Variants of an antibody Fv against the SRCR domain of human transmembrane protease serine 13

Target, the SRCR domain of human transmembrane protease serine 13: IRYKEQRESCPKHAVRCDGVVDCKLKSDELGCVRFDWDKSLLKIYSGSSHQWLPICSSNWNDSYSEKTCQQLGFESAHRTTEVAHRDFANSFSILRYNSTIQESLHRSECPSQRYISLQCSHCGLRAMTGR

Starting Fv and first parent sequence, numbered sequentially along each chain: VH: QVQLQQSGPRLVRPSQTLSLTCAISGDSISNSLALWSWIRQSPSRGLEWLGRTYYQNKWSNDYAVSVKSRITVNPDTSRNQFTLQLNSVTPEDTALYYCARLLTQQYYFDIWGQGTLVTVSS VL: QSALTQPASVSGSPGQSITISCTGTSSDAGNYDFISWYQQHPDKAPKVLLYEYNKRPSGVSSRFSGSKSGNTASLTISGLQAEDQADYHCSSLRKGTQWVFGGGTKLTVL

Here is the predicted structure of the unmutated complex.
Amino acid sequence: IRYKEQRESCPKHAVRCDGVVDCKLKSDELGCVRFDWDKSLLKIYSGSSHQWLPICSSNWNDSYSEKTCQQLGFESAHRTTEVAHRDFANSFSILRYNSTIQESLHRSECPSQRYISLQCSHCGLRAMTGR
Amino acid sequence: QVQLQQSGPRLVRPSQTLSLTCAISGDSISNSLALWSWIRQSPSRGLEWLGRTYYQNKWSNDYAVSVKSRITVNPDTSRNQFTLQLNSVTPEDTALYYCARLLTQQYYFDIWGQGTLVTVSS
Amino acid sequence: QSALTQPASVSGSPGQSITISCTGTSSDAGNYDFISWYQQHPDKAPKVLLYEYNKRPSGVSSRFSGSKSGNTASLTISGLQAEDQADYHCSSLRKGTQWVFGGGTKLTVL
Repeated sequence: IRYKEQRESCPKHAVRCDGVVDCKLKSDELGCVRFDWDKSLLKIYSGSSHQWLPICSSNWNDSYSEKTCQQLGFESAHRTTEVAHRDFANSFSILRYNSTIQESLHRSECPSQRYISLQCSHCGLRAMTGR
Repeated sequence: QVQLQQSGPRLVRPSQTLSLTCAISGDSISNSLALWSWIRQSPSRGLEWLGRTYYQNKWSNDYAVSVKSRITVNPDTSRNQFTLQLNSVTPEDTALYYCARLLTQQYYFDIWGQGTLVTVSS
Repeated sequence: QSALTQPASVSGSPGQSITISCTGTSSDAGNYDFISWYQQHPDKAPKVLLYEYNKRPSGVSSRFSGSKSGNTASLTISGLQAEDQADYHCSSLRKGTQWVFGGGTKLTVL
């Protein structure tokens, strides 16, 4: 299913994928969320490290899955799981959900080494894994 | 403000257990953002992270590979403190021992105890 | 080899700029965004100067700055002062949960 992004003109100071929404329609941040091919890990682009980082499962709530899927253009979350992975030294974490997933995340160590795997769905459609 | 106060013996005999305590004021040991750590310093090895305890839905520990077989770090929630136990010490464990806090979002040790010099000798 | 490599000593005159390097292995390279730097005066605990390789906590002078290139992070002290004479340590988080430190650098102000 294709997500259609609206076009907009951003301020000159807008920085893509820095976790700060600088554009009115959020176009500077919307392309910064994806699912990894392996195990559907939710990943967010970190502009300062130039890397796609996973999200630590600590403090994750199922409502965050719903909001994240809706932000990506899906109807709802289908399944949220935790995936153990030892190759990440760096991640994002969440303390509470603000208005977008990017605004809710902070760079953080993940001592549990368990990360969010998220599958989203449209009404009447099968869940999608990987993009 | 957050402070860490260390206590424990300064002299330990070889083969015995080194035991130190770190008391926390101004923060809770159950703070889910905090990783409560032990770090030691010696002239030959410099600063060396030893291990930590932390609470995220449950109490957990992580230990440095070099001491993993000998170390235990325990929380004491009723006293708001945590302990280091290092078994079977040798003179190479002689060092200045620090406890320290790391907040998971900061990636640095922001609060340190005053340090305890522990000598391991006969 | 897991240690971060620092020069054993550096020196400079008041008013000059000096740079201290911290070099890891290729297994550390993806995490050099999370290098932190500590200043330690004699008989004192380390105090953080920089985190995330170039960020200063509140209260740290702008004379301290950081950079990185490849597997090397660098601490630069501009406008060197006598009180900057201390030991300097870098640290990084390695894969998983293992924190490592550099061997330390003694800065002498001439």

All structures and effects on binding are computed, not measured, and reflect how a structure prediction model judges the interface.

Mutant 1 changes heavy-chain T to H at position 104, and light-chain R to M at 94 and T to K at 97. Predicted affinity is lower. Heavy-chain T104 hydrogen-bonds to target S108 and E109, and a histidine ring may fit poorly there, but the mutant cannot be placed reliably enough to tell.

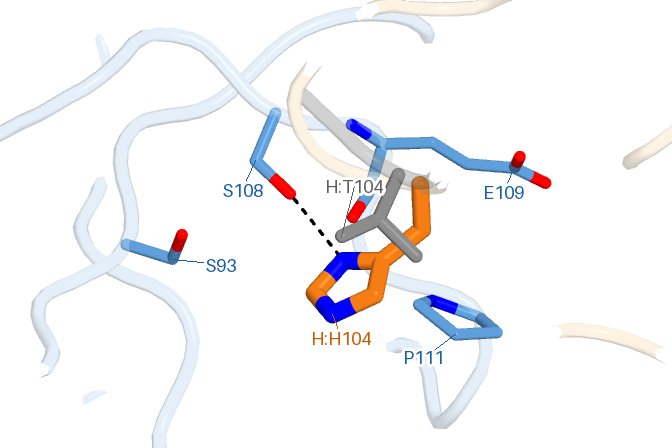
Heavy-chain T to H at 104 near target S108 and E109, with the old side chain gray, the new orange and target residues blue. Dashes in these pictures mark polar contacts in a single prediction; the text goes by what most predictions agree on, which may be fewer bonds.

Mutant 2 combines heavy-chain Q to N at position 56 and Y to D at 107 with light-chain R to K at 94, and has lower predicted affinity. Heavy-chain Y107 lies against target R107, S108 and E109. Aspartate removes the ring and might repel E109, although the new binding mode is uncertain.

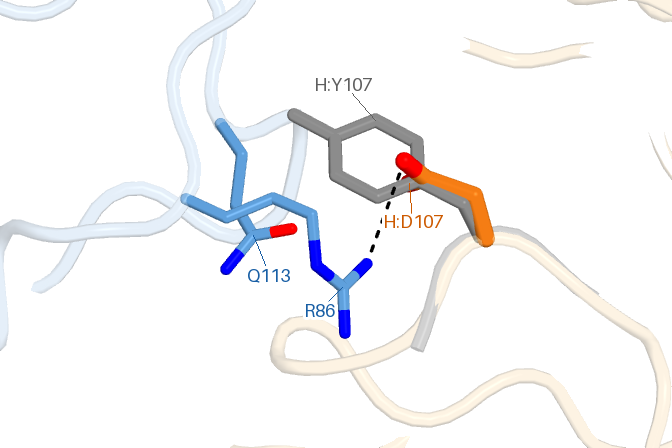
Heavy-chain Y to D at 107 with target R86 and Q113, the parent overlaid on the new pose.

In mutant 3, heavy-chain Q to L at position 56 accompanies light-chain N to V at 31 and W to K at 99. Affinity is predicted to be lower. The changes replace the side chains that hydrogen-bond to target S58 (heavy-chain Q56) and E109 (light-chain W99), and no dependable complex emerges.

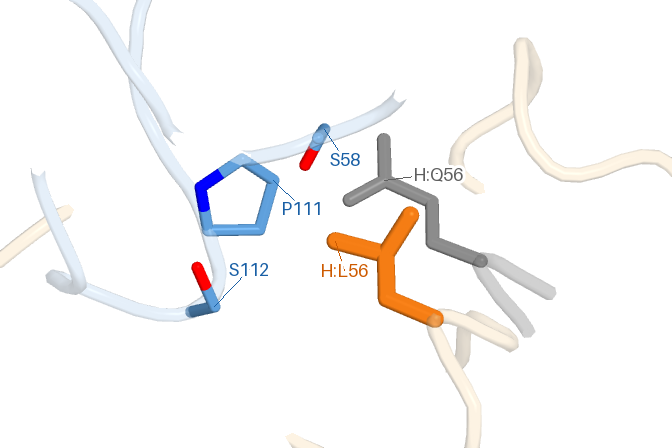
Heavy-chain Q to L at 56 near target S58, P111 and S112.

Mutant 4 carries heavy-chain Q to W at position 105, and light-chain N to Q at 31 and D to Y at 33. These lower predicted affinity. Heavy-chain Q105 hydrogen-bonds to target H106, and light-chain D33 rests against target S49. Large rings could crowd these sites, but their placement is unresolved.

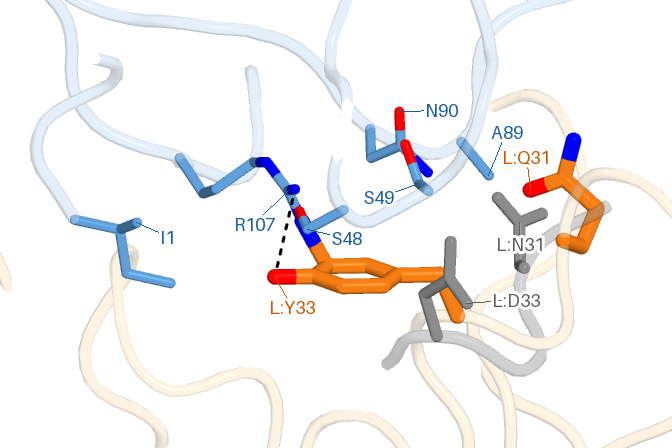
Light-chain D to Y at 33 and N to Q at 31 with target S49, N90 and R107.

Mutant 5 pairs heavy-chain Y to F at position 107 with light-chain F to L at 34. Predicted affinity is much higher, and this becomes the parent sequence. Heavy-chain F107 gives up the tyrosine's hydrogen bonds to the target backbone and lies against target N90, R107 and S108. Light-chain L34 still touches target N90 and R107, while light-chain D33 gains a hydrogen bond to target S48. The two smaller side chains may share this patch more comfortably, though their contributions cannot be separated.

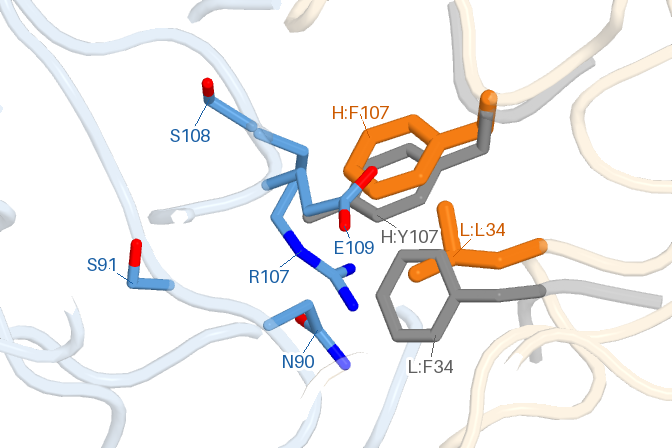
Heavy-chain Y to F at 107 and light-chain F to L at 34 near target N90, R107 and S108.

With heavy-chain R to N at position 52 and light-chain G to S at 96, mutant 6 has much lower predicted affinity. Neutral asparagine cannot reproduce the salt bridge from heavy-chain R52 to target E109. Light-chain G96 only grazes the target, but its flexibility could matter to the loop. The new complex is too uncertain to confirm either explanation.

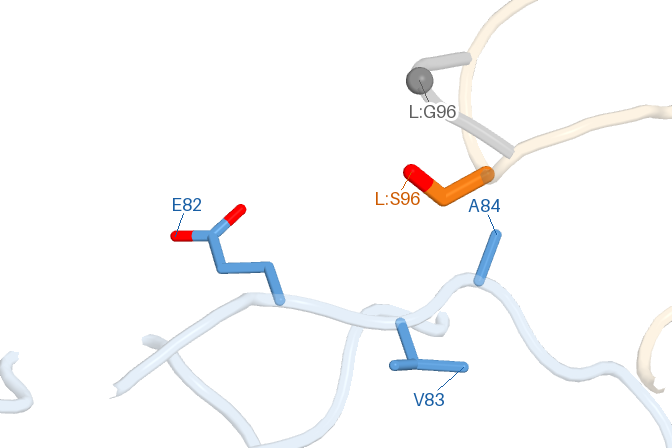
Light-chain G to S at 96 with target E82, V83 and A84, the parent overlaid on the new pose.

Mutant 7 introduces heavy-chain Q to Y at position 56 and Q to F at 105, plus light-chain R to F at 94. Predicted affinity is essentially unchanged. Heavy-chain Y56 settles against target S58 and N59 and bonds to the N59 backbone, whereas heavy-chain F105 loses the hydrogen bond to target S93 and the contact with H106. Gains and losses may cancel.

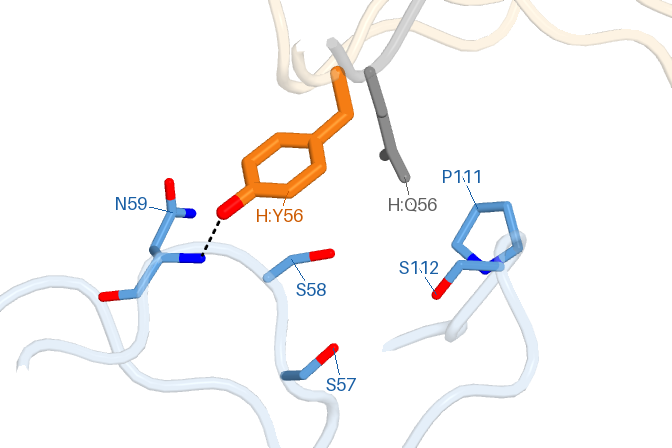
Heavy-chain Q to Y at 56 near target S58 and N59.

Mutant 8 has heavy-chain Y to V at position 54, and light-chain G to S at 30 and T to N at 97. Predicted affinity stays about level. Heavy-chain V54 still touches target P111 but cannot hydrogen-bond to its backbone, which light-chain N97 and heavy-chain R52 now do. Heavy-chain R52 also loses its salt bridge to target E109, so that pairing appears replaceable here.

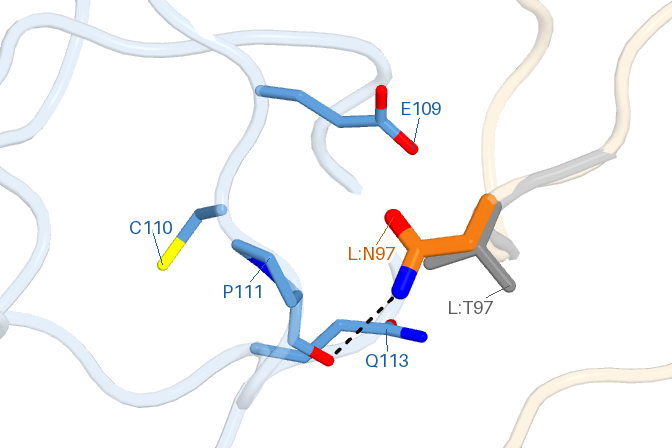
Light-chain T to N at 97 near target P111 and Q113.

Heavy-chain Q to F at position 56, with light-chain D to N at 33 and R to A at 94, gives mutant 9 a lower predicted affinity. Light-chain N33 lacks the aspartate's salt bridge to target R107, which instead pairs with light-chain E52, close to the positive light-chain K55. This rearrangement may outweigh the new packing of heavy-chain F56 against target S58 and S112.

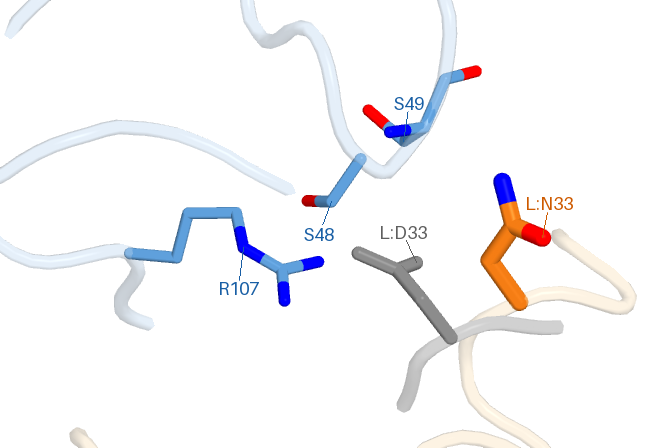
Light-chain D to N at 33 near target S48, S49 and R107.

Mutant 10 changes heavy-chain Y to W at position 54 and Q to T at 105, and light-chain D to E at 33. Its predicted affinity is slightly higher, making it the parent sequence. Heavy-chain W54 spans target P111 and S112, heavy-chain T105 retains contact with target H106, and light-chain E33 keeps the salt bridge to target R107. The broader ring may compensate for hydrogen bonds lost at the changed positions.

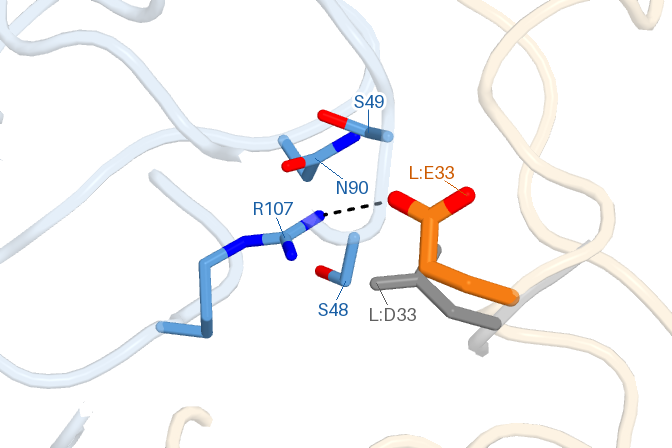
Light-chain D to E at 33 near target S49 and R107.

Mutant 11 combines heavy-chain W to Y at position 54 and T to Q at 105 with light-chain T to N at 97. Predicted affinity hardly moves. Heavy-chain Q105 regains its hydrogen bond to target S93 and light-chain N97 bonds to the target P111 backbone, perhaps offset by heavy-chain Y54 no longer covering target S112.

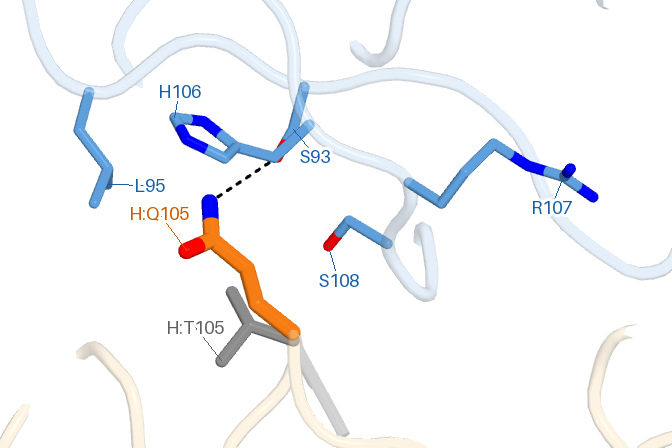
Heavy-chain T to Q at 105 near target S93, L95 and H106.

In mutant 12, the heavy-chain changes are W to M at position 54 and T to H at 104. Predicted affinity is far lower. Both original residues lie against target P111, and heavy-chain T104 also pairs backbone to backbone with target E109. As in mutant 1, histidine at this position coincides with an unreliable pose, which hints at limited room.

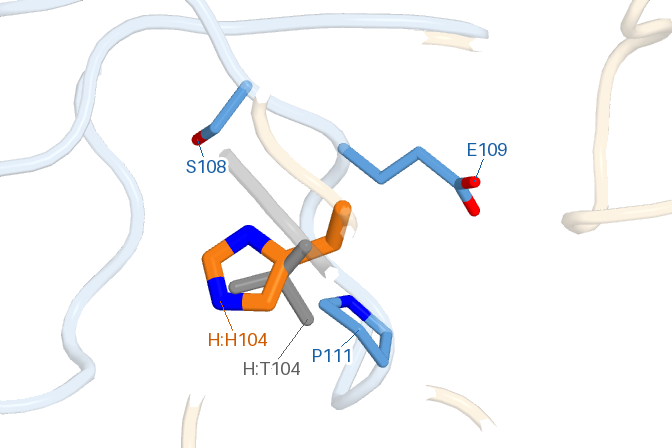
Heavy-chain T to H at 104 with target S108, E109 and P111.

Mutant 13 carries heavy-chain L to T at position 102 and T to Q at 105, with light-chain T to N at 97. Predicted affinity is higher, and all three changes enter the parent sequence. Light-chain N97 adds a hydrogen bond to the target P111 backbone while still touching Q113. Heavy-chain T102 and Q105 make only marginal contact, but the nearby heavy-chain T104 gains a bond from its backbone to target S108 and packing against E109. Mutant 11 shares the changes at 105 and 97 without a gain, so heavy-chain T102, or keeping heavy-chain W54 alongside them, may matter.

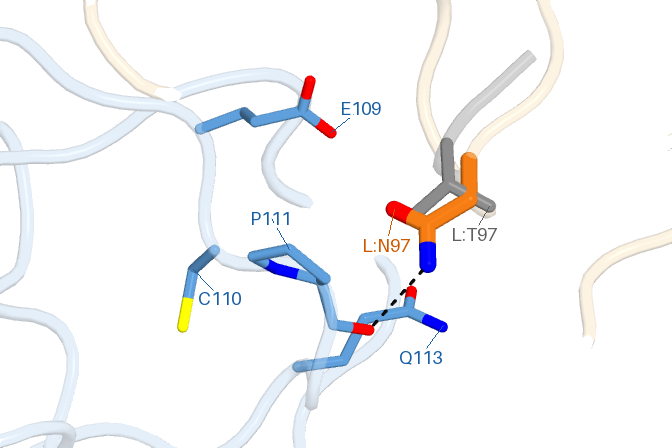
Light-chain T to N at 97 beside target C110, P111 and Q113.

Mutant 14, with heavy-chain W to F at position 54 and light-chain E to L at 33, shows lower predicted affinity. The smaller heavy-chain ring keeps contact with target P111 but not S112. Light-chain L33 rests against target S48 and S49, yet offers no charge to target R107 and no hydrogen bond to the S49 backbone. Either change could be responsible.

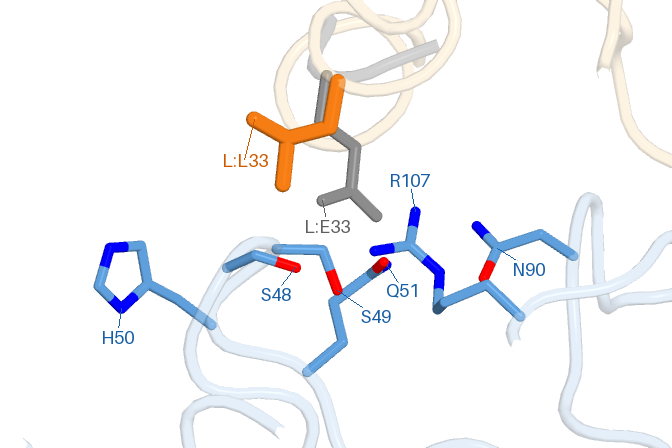
Light-chain E to L at 33 near target S48, S49 and R107.

Mutant 15 pairs heavy-chain W to F at position 54 with light-chain E to H at 33. Here too predicted affinity is lower. Light-chain H33 hydrogen-bonds to target N90 and R107, but this apparently does not make up for losing both the salt bridge and the heavy-chain contact with target S112.

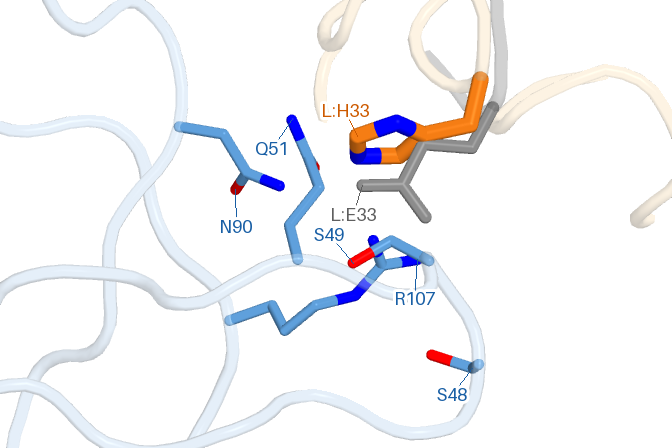
Light-chain E to H at 33 near target S49, N90 and R107.

Mutant 16 introduces heavy-chain Q to F at position 56, and light-chain E to N at 33 and I to A at 35. Predicted affinity is similar to that of the parent sequence. Light-chain N33 loses the salt bridge and bonds to the target A89 backbone, while light-chain position 35 has no stable target contact before or after. New contacts may compensate, as light-chain Y32 engages target S48 and S49, and heavy-chain F56 lies against target S58 and N59.

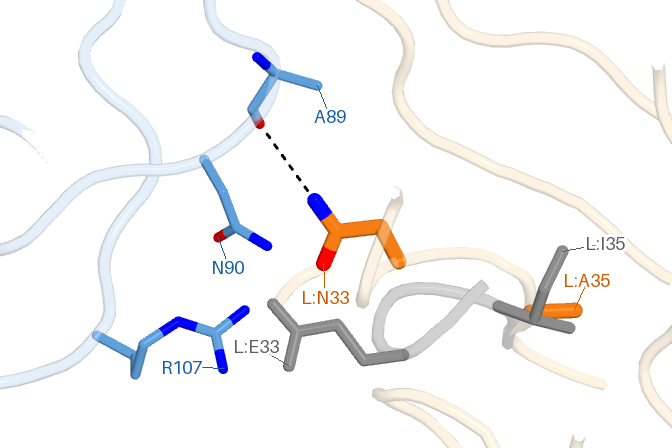
Light-chain E to N at 33 and I to A at 35 with target A89, N90 and R107, the parent overlaid on the new pose.

The changes in mutant 17 are light-chain E to D at position 33, L to I at 34 and R to L at 94. They leave predicted affinity about the same. Aspartate preserves the salt bridge to target R107, isoleucine preserves contact with target N90, and leucine, like the arginine before it, only brushes target A89.

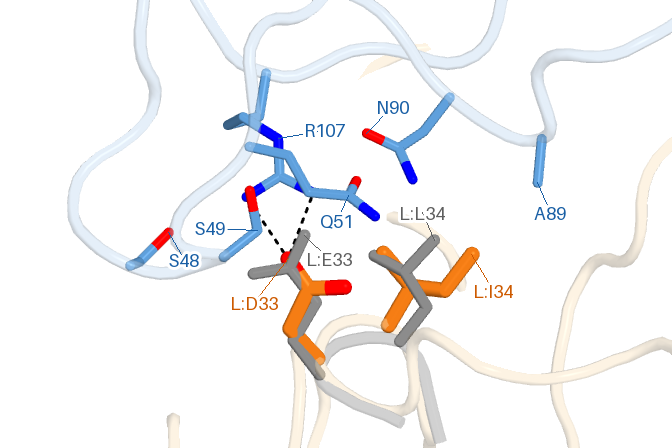
Light-chain E to D at 33 and L to I at 34 near target S49, N90 and R107.

Mutant 18 has heavy-chain T to Y at position 104 and F to Y at 107, plus light-chain K to L at 95. A much lower affinity is predicted. The original heavy-chain residues both contact target S108 and E109, and light-chain K95 touches target D87. Added bulk along that target segment is a plausible cause, although the mutant has no trustworthy pose.

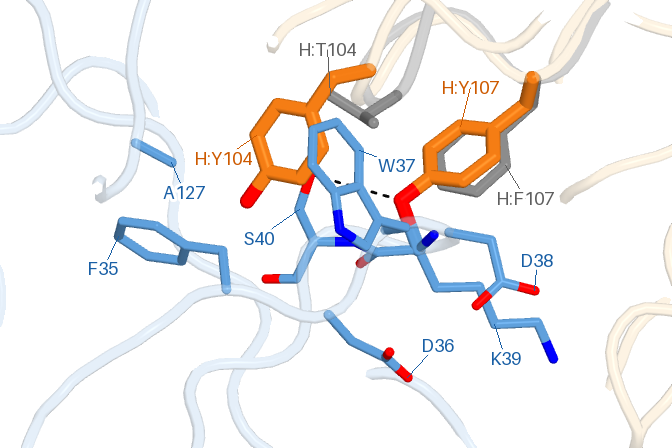
Heavy-chain T to Y at 104 and F to Y at 107 with target F35 through S40, the parent overlaid on the new pose.

Mutant 19 combines heavy-chain T to E at position 104 with light-chain E to N at 33. Predicted affinity is lower. Heavy-chain E104 keeps the backbone bond to target E109 but brings one acid close to another. As in mutant 9, target R107 loses its salt bridge to light-chain position 33 and pairs with light-chain E52, near K55. Heavy-chain F107 also loses contact with target N90 and R107. Any of these effects could contribute.

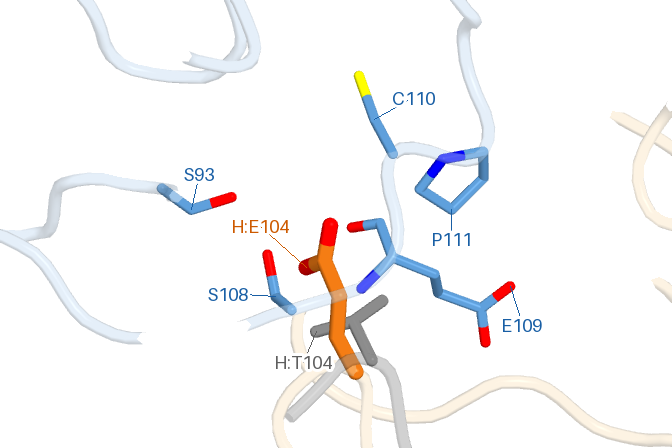
Heavy-chain T to E at 104 near target S108, E109 and P111.

Mutant 13 ranks highest overall, with much higher predicted affinity than the starting Fv and an interface modelled with moderate confidence. It differs from the start by heavy-chain W54, T102 and F107 and light-chain E33, L34 and N97.

Its sequence is: VH: QVQLQQSGPRLVRPSQTLSLTCAISGDSISNSLALWSWIRQSPSRGLEWLGRTWYQNKWSNDYAVSVKSRITVNPDTSRNQFTLQLNSVTPEDTALYYCARTLTQQFYFDIWGQGTLVTVSS VL: QSALTQPASVSGSPGQSITISCTGTSSDAGNYELISWYQQHPDKAPKVLLYEYNKRPSGVSSRFSGSKSGNTASLTISGLQAEDQADYHCSSLRKGNQWVFGGGTKLTVL

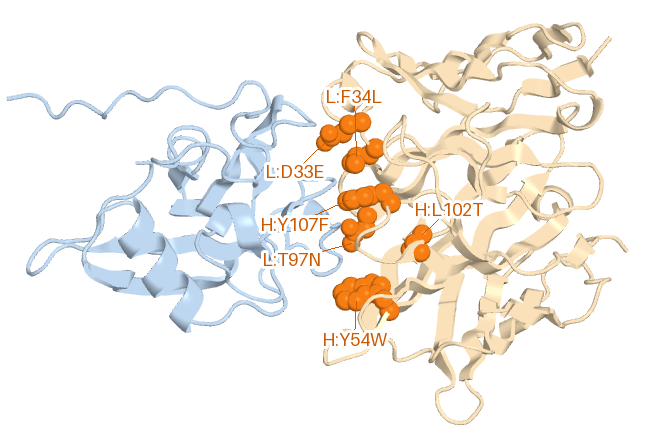
The final complex, with the target pale blue, the Fv pale orange and side chains that differ from the start as orange spheres.

The predictions favor a binder that fits closely along target R107 to Q113 and covers nearby N90. The largest gain comes from heavy-chain F107 together with an aliphatic side chain at light-chain 34, where leucine and isoleucine both appear to suit. Heavy-chain 104 favors a compact threonine whose backbone pairs with target E109. Around target P111, the preferred combination is a broad ring at heavy-chain 54 and a hydrogen-bonding asparagine at light-chain 97, with threonine at the peripheral heavy-chain 102. Complementary charges are generally favored, namely heavy-chain R52 near target E109 and an acid at light-chain 33 facing target R107, although each salt bridge is lost without cost in one mutant that gains other contacts.

Heavy-chain 56 and 105 and light-chain 94 appear more permissive. The predictions argue against rings or an acid at heavy-chain 104, against replacing heavy-chain R52, and usually against a neutral residue at light-chain 33. Because every mutant carries several changes, these preferences at single positions remain inferences.